# Reading the interface between a nanobody and an HPt domain protein

The target is an HPt domain-containing protein from Arthrobacter, and the sequence used here may represent just one domain of it.

Target sequence: MPGADAAHRFAATYTRMLPARVERINQALDDGDDHQAMDAVLSLKISSAMVGALQMEQHCARLEDALARTDRTGAAAAGEDVTRHQAELEKVLRVPGNKLLPVQALDKEGCSTPNKTGTLESNQTH

Starting sequence of the binder, a 114-residue nanobody (VHH): QVQLQESGGGLVQAGGSLRLSCAASGSTISGDIVGWYRQAPGKQREFVAISQDGSTLYAGSVKGRFTISRDNAKNTVYLQMNSLEPEDTAVYYCNVASESGEYWGQGTQVTVSA

In silico complex, binder last:
């Protein structure tokens, strides 16, 4: 299917869901529920990769790794980075004309996207 | 509120195929982000496939062999798995992410024997 309309709808859905997804991660971390935190962060990581939110994907990957190693300090730090980057993404995604780019797989060994989607424009292009 | 039930797992020889189904109830999943993940014994849950409205992404280890699809009329997500290898042995989980919540199924076991 053509990618531009689907990419815009996927980016819009991602943006709408982002606050709730970050809150689920934070709540699981506060509760010490590593299983729930791992599930939530993996889901956000992959959605971020698909929409082209590369920094969010990286923060999620760091959180995932810290949880896998039971590194509480690293998990708390990565969780804070996720929350901070959420605010940055919301600013970028609300600027008129911005589009999320389709992202080549960021896991150089494991992920790819087959779609033909639009281009993310940064808010710095004002 | 969405509830997810996976089915279609089982034992299959290497080179074989399986089709997994994930029936959603409680709410329509049209427009939601849907996906498949898997977890082998002693390993972390890992990504397999994700889809929304014609956009898809696959893990490199399954690309070309697995296909995610959905039937919105049946409110069901599928994973067609071809050319299965013993390394594909895992519990497979369906995931739906929507604005109202993120939902996971209980999983279905896939075992691929040499």
């Amino acid at each position: 299917m053509p990618g531009a309309d689907a990419a815009h709808r996927f980016a819009a859905t991602y943006t709408r869901m982002l606050p709730a997804r970050v809150e689920r991660i934070n709540q699981a971390l506060d509760d010490g529920d590593d299983h729930q935190a791992m599930d939530a962060v993996l889901s956000l990581k992959i959605s971020s990769a698909m929409v082209g939110a590369l920094q969010m994907e990286q923060h999620c990957a760091r959180l995932e790794d810290a949880l896998a190693r039971t590194d509480r300090t690293g998990a708390a730090a990565a969780g804070e980075d996720v929350t901070r980057h959420q605010a940055e993404l919301e600013k970028v995604l609300r600027v008129p004309g911005n589009k999320l780019l389709p992202v080549q797989a960021l896991d150089k060994e494991g992920c790819s996207t087959p779609n033909k989607t639009g281009t993310l424009e940064s808010n710095q292009t004002h | 509120q969405v509830q997810l039930q996976e089915s279609g797992g089982g034992l299959v020889q290497a080179g074989g195929s399986l089709r997994l189904s994930c029936a959603a109830s409680g709410s329509t999943i049209s427009g939601d982000i849907v996906g498949w993940y898997r977890q082998a014994p002693g390993k972390q849950r890992e990504f397999v496939a994700i889809s929304q409205d014609g956009s898809t992404l696959y893990a490199g280890s399954v690309k070309g062999r697995f296909t995610i699809s959905r039937d919105n009329a049946k409110n069901t997500v599928y994973l067609q798995m071809n050319s299965l290898e013993p390394e594909d042995t895992a519990v497979y989980y369906c995931n739906v992410a929507s604005e109202s919540g993120e939902y996971w199924g209980q999983g279905t076991q896939v075992t691929v024997s040499a």

The site lies mainly on the target's helices. It offers nonpolar side chains (Phe10, Met17, Leu42, Ile46, Met50), hydroxyl groups (Thr13, Ser43), positive charges (Arg9, Arg16, Arg21, Arg24) and the negative Asp39. The nanobody meets it with its three CDR loops and part of its framework. Numbering is sequential along each chain and follows no antibody scheme.

All structures and changes in binding described here are computed predictions, not measurements. Each trial is compared with the parent sequence, meaning the best design up to that point.

## 1. L57I and E102S

What happens when L57I in CDR2 is combined with E102S in CDR3?

Computed binding goes down sharply, and both substitutions are dropped. In the parent sequence, Leu57 rests on target Met50, while Glu102 lies against target Arg24 and hydrogen-bonds to target Ser43. The variant cannot be placed reliably, so its contacts are unknown. Losing a negative charge beside an arginine is a plausible cost, but this trial cannot separate the two changes.

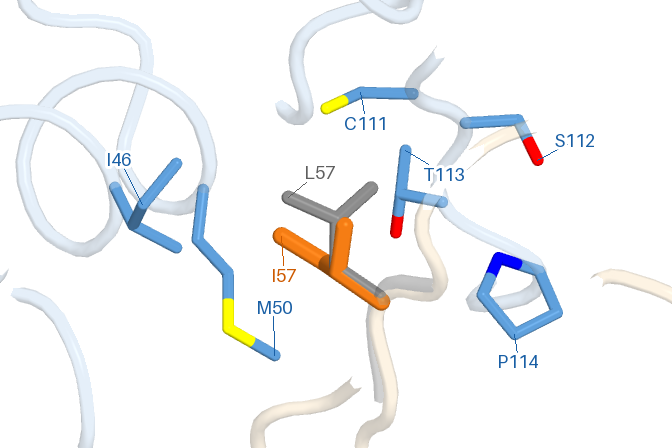
L57I is overlaid on the parent's pose near target Ile46 and Met50, with the old side chain gray, the new one orange and target residues blue. Only one of the repeated predictions is pictured each time, with dashes for its possible hydrogen bonds; the text follows the consensus of the predictions, so the two can differ.

## 2. A97D

How does the design respond to an acid in CDR3, A97D?

It ranks lower, and the parent sequence stands. Binder Ala97 only grazes target Met17, Arg21 and Ser43, whereas Asp97 forms salt bridges with target Arg21 and Arg24 in a shifted pose. These attractive contacts do not explain the loss. One possibility is that stripping water from the carboxylate costs more than the bridges return.

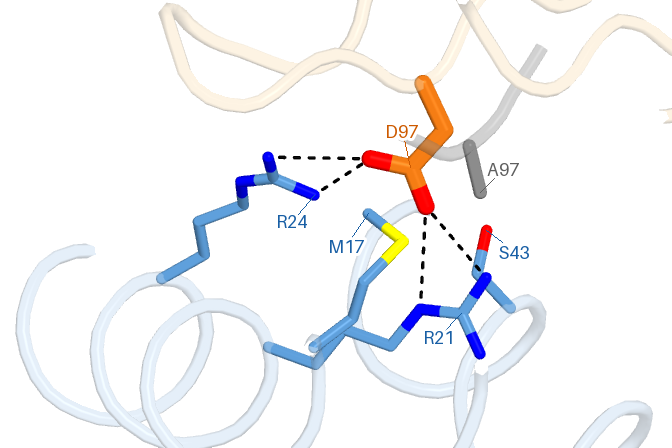
A97D is shown with target Met17, Arg21, Arg24 and Ser43.

## 3. Q52E and A97W

What follows from pairing Q52E in CDR2 with A97W in CDR3?

The pair is predicted to be severely damaging and is discarded. Binder Gln52 normally sits against target Phe10 and Thr13, hydrogen-bonding to the latter, and binder Ala97 makes only glancing contact. No dependable arrangement emerges for the variant. The new charge, the bulky indole ring or both could be responsible.

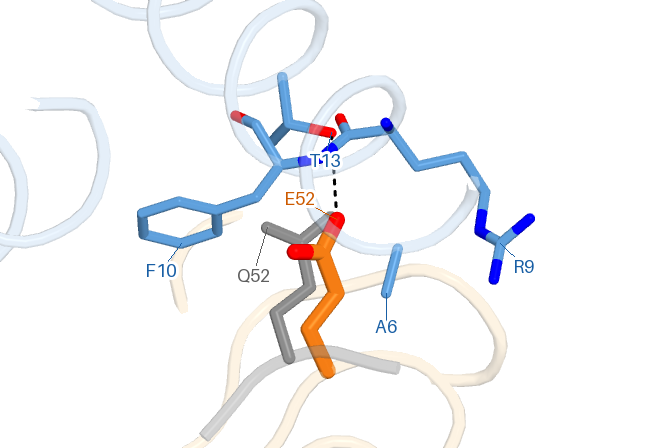
Q52E appears beside target Ala6, Arg9, Phe10 and Thr13.

## 4. T56V

Does exchanging a hydroxyl for a methyl group in CDR2, T56V, make a difference?

Computed binding stays about level, so threonine remains. Binder Thr56 just brushes target Met50. In an altered pose, Val56 leans on target Lys108 and Glu109 and shares a backbone-to-backbone hydrogen bond with target Asp107. These contacts fall outside the helical site and appear to add little.

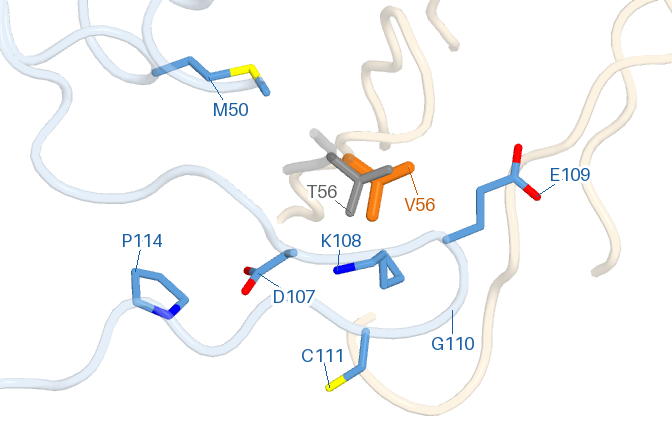
T56V is drawn with target Met50, Asp107, Lys108 and Glu109.

## 5. I50F and A97Q

How do two larger side chains, I50F in CDR2 and A97Q in CDR3, affect the interface?

The modelled interface deteriorates, and neither is kept. Binder Ile50 contacts target Ile46, but Phe50 meets target Phe10 instead. Binder Gln97 replaces alanine's faint contacts with a hydrogen bond to target Arg21, and binder Trp104 reaches target Ser43 as the nanobody moves. The added bulk may force a poorer fit, though neither substitution can be singled out.

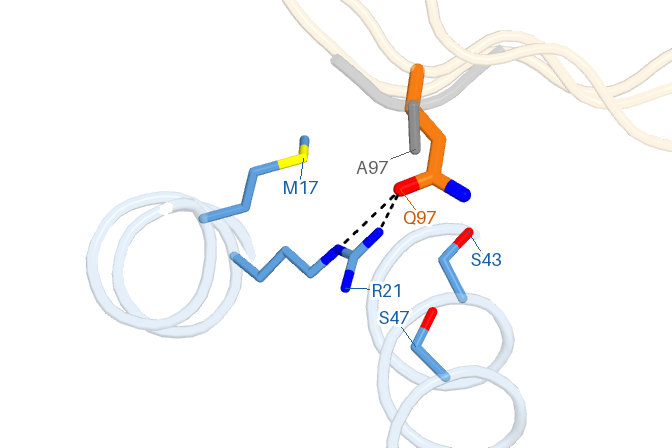
A97Q is shown among target Met17, Arg21, Ser43 and Ser47.

## 6. I50S

What if the same CDR2 position becomes small and polar, with I50S?

The substitution is predicted to be tolerated, with no real gain, and is not adopted. Where binder Ile50 presses on target Ile46, Ser50 only skims target Ile46 and Met50. The pose adjusts, and binder Glu102 no longer lies against target Arg24. The isoleucine's packing therefore seems dispensable.

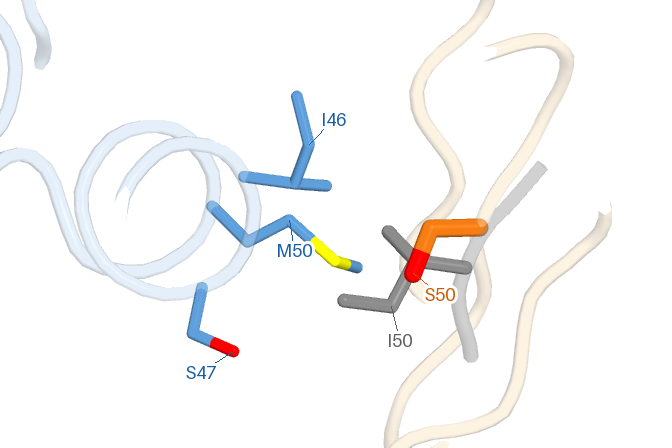
I50S appears with target Ile46, Ser47 and Met50.

## 7. E102S

What does the CDR3 substitution E102S do alone?

It is expected to hurt badly, so glutamate stays. Binder Glu102 contacts target Arg24 and hydrogen-bonds to target Ser43, but with serine the prediction finds no convincing placement. The likely reason is that this arginine-rich patch favors a negative partner. This change could be enough to account for trial 1.

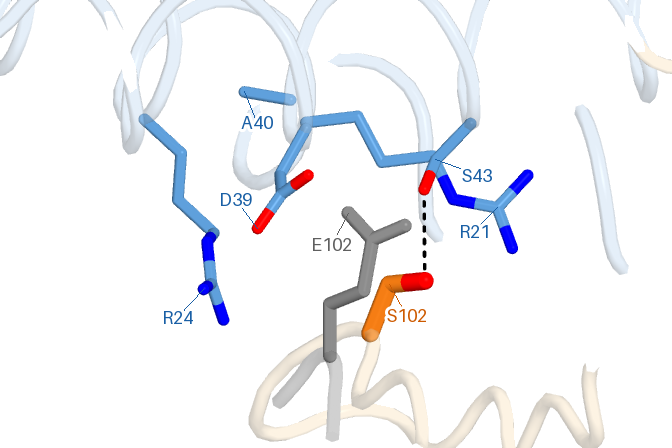
E102S is drawn near target Arg21, Arg24 and Ser43.

## 8. S55M

How does a longer, nonpolar side chain in CDR2, S55M, fare?

Computed binding goes up, and S55M enters the parent sequence. Binder Ser55 scarcely reaches target Ala6 and Met50, while Met55 settles against both and against target Ala7. Flexible methionine probably covers a nonpolar patch that serine leaves open.

The nanobody also repositions. Its Gln52 gives up packing on target Thr13 and gains a hydrogen bond to the backbone of target Phe10, while its Asp53 and Ala97 come to rest on target Arg9 and Met17, respectively.

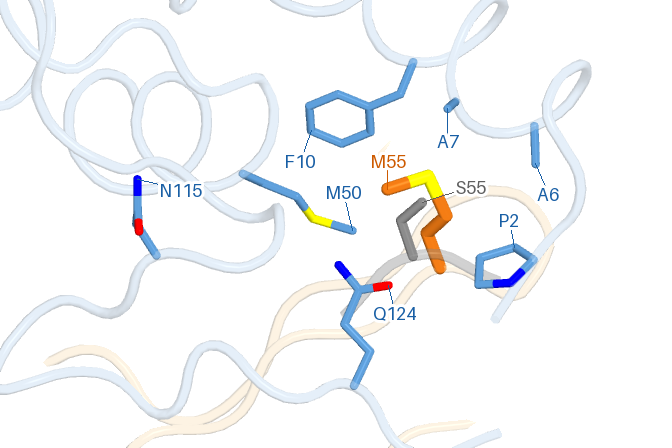
S55M is shown with target Ala6, Ala7, Phe10 and Met50.

## 9. G54K and S98R

What is the effect of two positive charges, G54K in CDR2 and S98R in CDR3?

The variant ranks about the same and is not carried forward. Binder Gly54 has no consistent partner, and Lys54 merely grazes target Ala6. Binder position 98 brushes target Met17 as either serine or arginine. As the pose changes, packing on Met17 passes from binder Ala97 to binder Ile33, and binder Asp53 loses its packing on target Arg9. Both new side chains seem too peripheral to matter much.

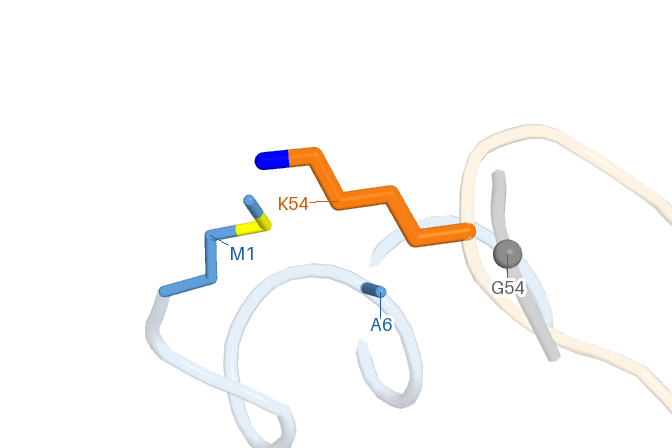
G54K appears near target Met1 and Ala6.

## 10. I33Y and E102D

What results from I33Y in CDR1 together with E102D in CDR3?

The modelled interface improves, and both join the parent sequence. Binder Ile33 touches target Phe10 and Thr13. Tyr33 keeps those partners, extends to target Tyr14, Met17 and Ser47, and hydrogen-bonds to the backbone of Phe10 and Tyr14. Binder Asp102 preserves the salt bridge to target Arg21 and the hydrogen bond to target Ser43 that Glu102 makes at this stage.

In the adjusted pose, binder Ser98 and Glu99 gain backbone hydrogen bonds to target Arg24, while binder Asp53 and Ala97 lose some packing. Tyrosine's broad ring and polar tip look well suited here, but the shorter acid may also contribute, so the credit belongs to the pair.

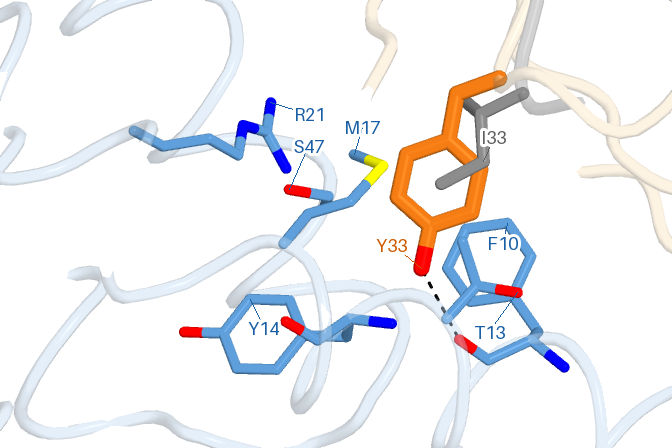
I33Y is drawn among target Phe10, Thr13, Tyr14, Met17 and Ser47.

## 11. Y33K and D102N

How do those CDR1 and CDR3 positions respond to Y33K and D102N?

This design ranks far lower and is set aside. Its placement is too uncertain to read contacts from. Lysine replaces the binder's ring near target Phe10 and Tyr14 with a positive charge, and asparagine lacks the charge that pairs with target Arg21. Either change might undermine the interface.

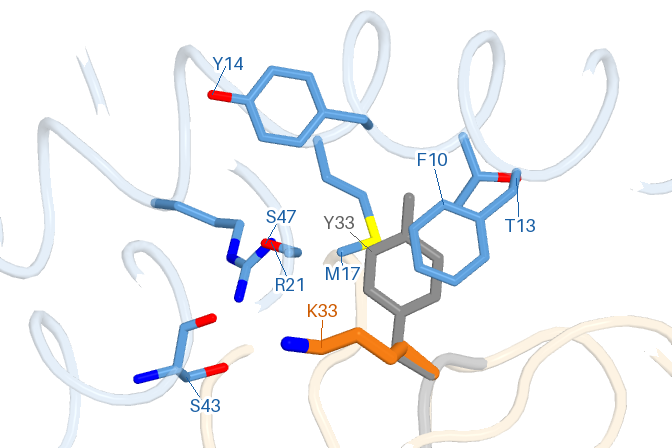
Y33K is overlaid on the parent's pose beside target Phe10, Tyr14, Met17 and Arg21.

## 12. L57I

What does L57I in CDR2 do without a second substitution?

Computed binding hardly moves, and leucine is retained. Binder Leu57 contacts target Met50, and Ile57 adds target Phe10 and Val103. With a shift in pose, binder Phe47 and Asp53 gain packing on target Met50 and Arg9, respectively, but binder Ile50 leaves target Ile46. The gains and the loss may offset each other.

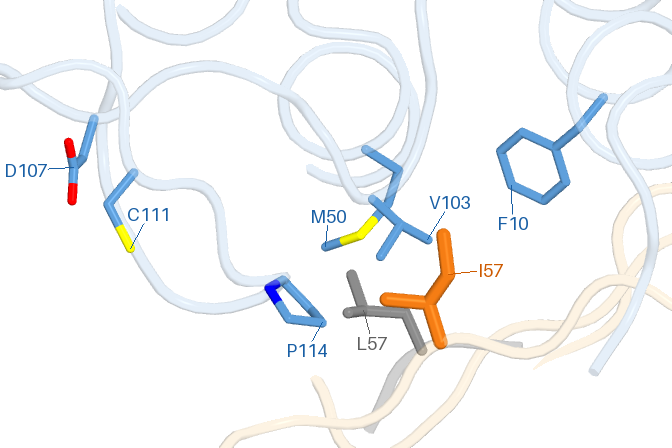
L57I is shown with target Phe10, Met50 and Val103.

## 13. D102V

What happens when D102V puts a nonpolar side chain into CDR3?

The modelled interface deteriorates greatly, so aspartate stays. Binder Asp102 forms a salt bridge with target Arg21 and a hydrogen bond with target Ser43, whereas Val102 simply rests against Ser43. The salt bridge from binder Arg45 to target Asp39 also disappears, as do hydrogen bonds from binder Gln52 to target Thr13 and from the binder's Ser98 backbone to target Arg24. The acid apparently supports polar contacts well beyond its own.

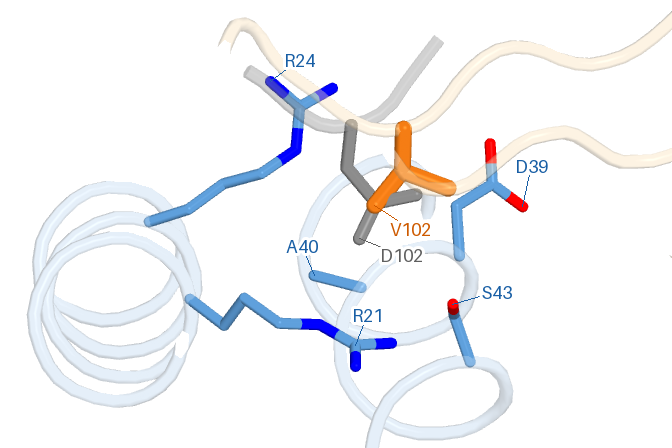
D102V appears beside target Arg21, Arg24, Asp39 and Ser43.

## 14. Y33N and D53A

How does the nanobody fare with Y33N in CDR1 and D53A in CDR2?

Together they are expected to hurt a great deal, and both are rejected. In the parent sequence, Tyr33 spreads across target Phe10, Thr13, Tyr14, Met17 and Ser47, while Asp53 forms a salt bridge with target Arg9. The variant yields no trustworthy complex. Asparagine is probably too small to replace the ring, and alanine cannot form the bridge, but their shares of the loss are unknown.

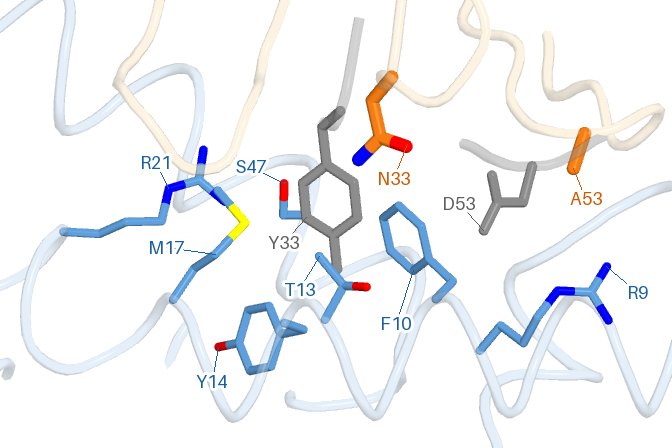
Y33N and D53A are drawn with target Arg9, Phe10, Thr13, Tyr14 and Met17.

## 15. M55S

What comes of restoring the original CDR2 serine with M55S?

Computed binding goes down, and methionine is kept. Binder Met55 now reaches target Pro2, Ala6, Ala7, Phe10, Met50 and Gln104, of which Ser55 retains only Phe10. Binder Gln52 regains packing on target Thr13, and binder Asp102 loses its bridge to target Arg21. Together with trial 8, this suggests that methionine's nonpolar reach is useful in more than one sequence background.

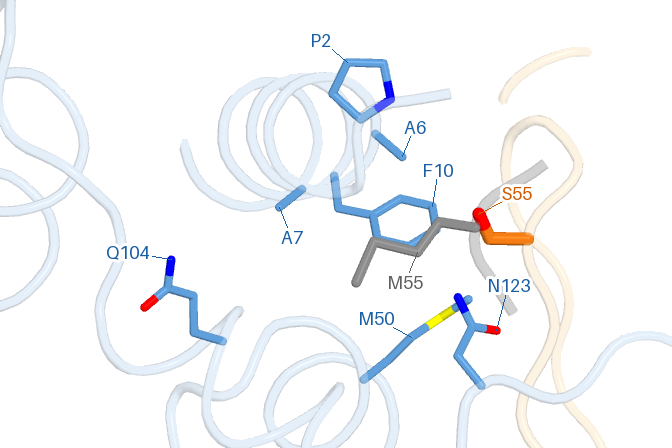
M55S is shown among target Pro2, Ala6, Ala7, Phe10, Met50 and Gln104.

## 16. L57Y

How does an aromatic ring in CDR2, L57Y, compare with leucine?

It is predicted to be advantageous and becomes part of the parent sequence. Binder Tyr57 keeps leucine's contact with target Met50 and adds target Phe10 and Val103. Binder Phe47 gains packing on target Met50, as does binder Asp53 on target Arg9, although binder Asp102 loses its bridge to target Arg21.

Isoleucine reaches the same partners in trial 12 without a predicted benefit, so those partners alone do not explain the gain. The ring may cover them more fully, and it leaves binder Ile50 in contact with target Ile46.

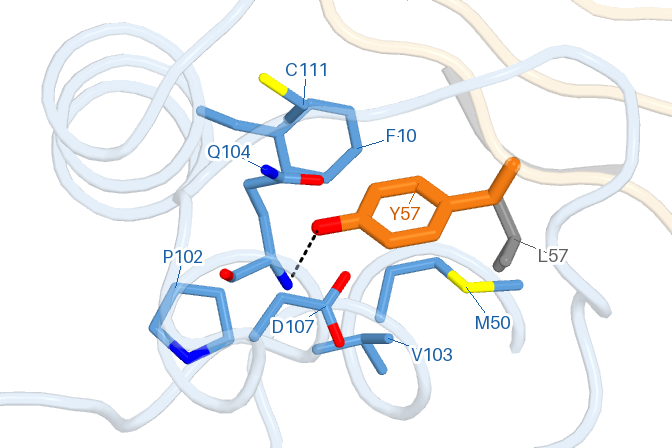
L57Y appears with target Phe10, Met50 and Val103.

## 17. Q52H

What changes when Q52H places histidine in CDR2?

The exchange is predicted to be roughly neutral, and glutamine remains. Like Gln52, binder His52 lies against target Phe10 and Thr13 and hydrogen-bonds to Thr13. It also touches target Arg9, to which binder Asp53 gains a backbone hydrogen bond. Histidine seems to do much the same job as glutamine, being polar and of moderate size.

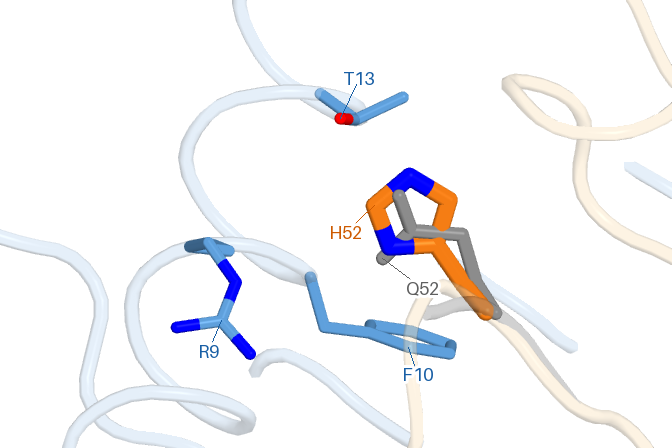
Q52H is drawn beside target Arg9, Phe10 and Thr13.

## 18. Q52W

How does tryptophan behave at that CDR2 position, in Q52W?

Computed binding drops steeply, leaving the parent sequence unchanged. Binder Trp52 contacts target Arg9, Phe10 and Thr13 but lacks glutamine's hydrogen bond to Thr13. The nanobody shifts, and its Tyr33, Tyr37 and Phe47 lose their packing on target Tyr14, Leu42 and Met50, respectively. Since histidine's ring is tolerated, the likely problems are the indole's size and the missing hydrogen bond.

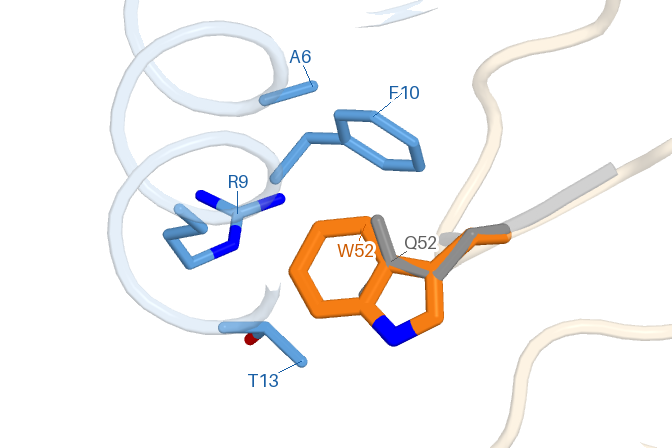
Q52W is shown near target Ala6, Arg9, Phe10 and Thr13.

## 19. D102S

What is the effect of trading the carboxylate for a hydroxyl in CDR3, D102S?

It is predicted to be highly damaging and is not kept. In this parent sequence, Asp102 forms a salt bridge with target Arg24, touches target Ala40 and hydrogen-bonds to target Ser43. Ser102 preserves only the hydrogen bond. As the pose moves, binder Ser100 replaces Ser98 as a backbone partner of target Arg24, and binder Phe47 leaves target Met50. The bond to Ser43 is apparently insufficient without the negative charge.

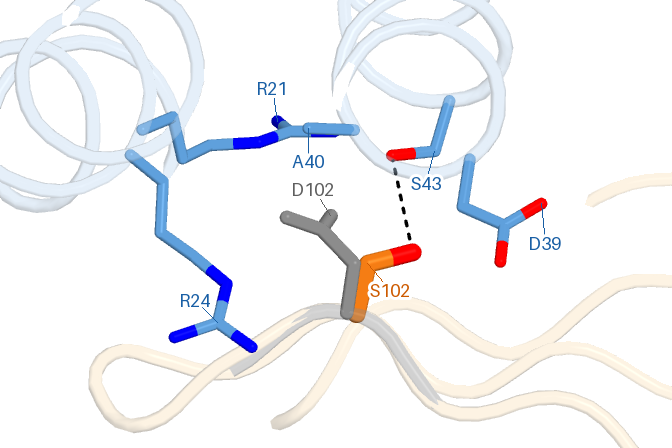
D102S appears with target Arg21, Arg24, Ala40 and Ser43.

## The best design

The design from trial 16 is the best overall. It carries I33Y, S55M, L57Y and E102D, ranks far higher than the starting nanobody in computed binding, and has a confidently predicted interface.

Final sequence: QVQLQESGGGLVQAGGSLRLSCAASGSTISGDYVGWYRQAPGKQREFVAISQDGMTYYAGSVKGRFTISRDNAKNTVYLQMNSLEPEDTAVYYCNVASESGDYWGQGTQVTVSA

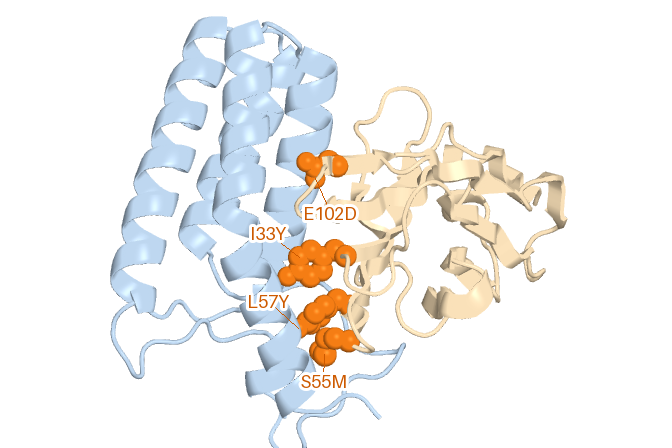
The whole final complex shows the target in pale blue and the binder in pale orange, with the side chains from I33Y, S55M, L57Y and E102D as orange spheres.

## What this target wants from a binder

The predictions most consistently favor an acid at binder position 102, facing target Arg21, Arg24 and Ser43. Glutamate and aspartate both serve, while serine or valine sharply lowers computed binding. Placement matters, because an extra acid at binder position 97 ranks lower despite bridging the same arginines.

Around target Phe10, the predictions favor broad packing: methionine at binder position 55 and tyrosines at 57 and 33, although the evidence for Tyr33 comes only from paired substitutions. Binder position 52 suits a medium-sized polar residue, glutamine or histidine, that can hydrogen-bond to target Thr13.

In the final model, the binder's framework residues Tyr37, Phe47 and Trp104 cover target Leu42, Ile46 and Met50 between them. Binder Arg45, Asp53 and Glu99 pair with target Asp39, Arg9 and Arg16, respectively. None of these binder residues is tested alone, so their importance is inferred from contacts. Binder positions 54, 56 and 98 appear permissive for the residues tried, and position 50 accepts serine.

The predictions argue against removing the charge at binder position 102, putting tryptophan at 52 or shrinking 55 to serine. They also favor leaving alanine at 97 and tyrosine at 33, since every variant that replaces either ranks lower, though most of those carry a second substitution.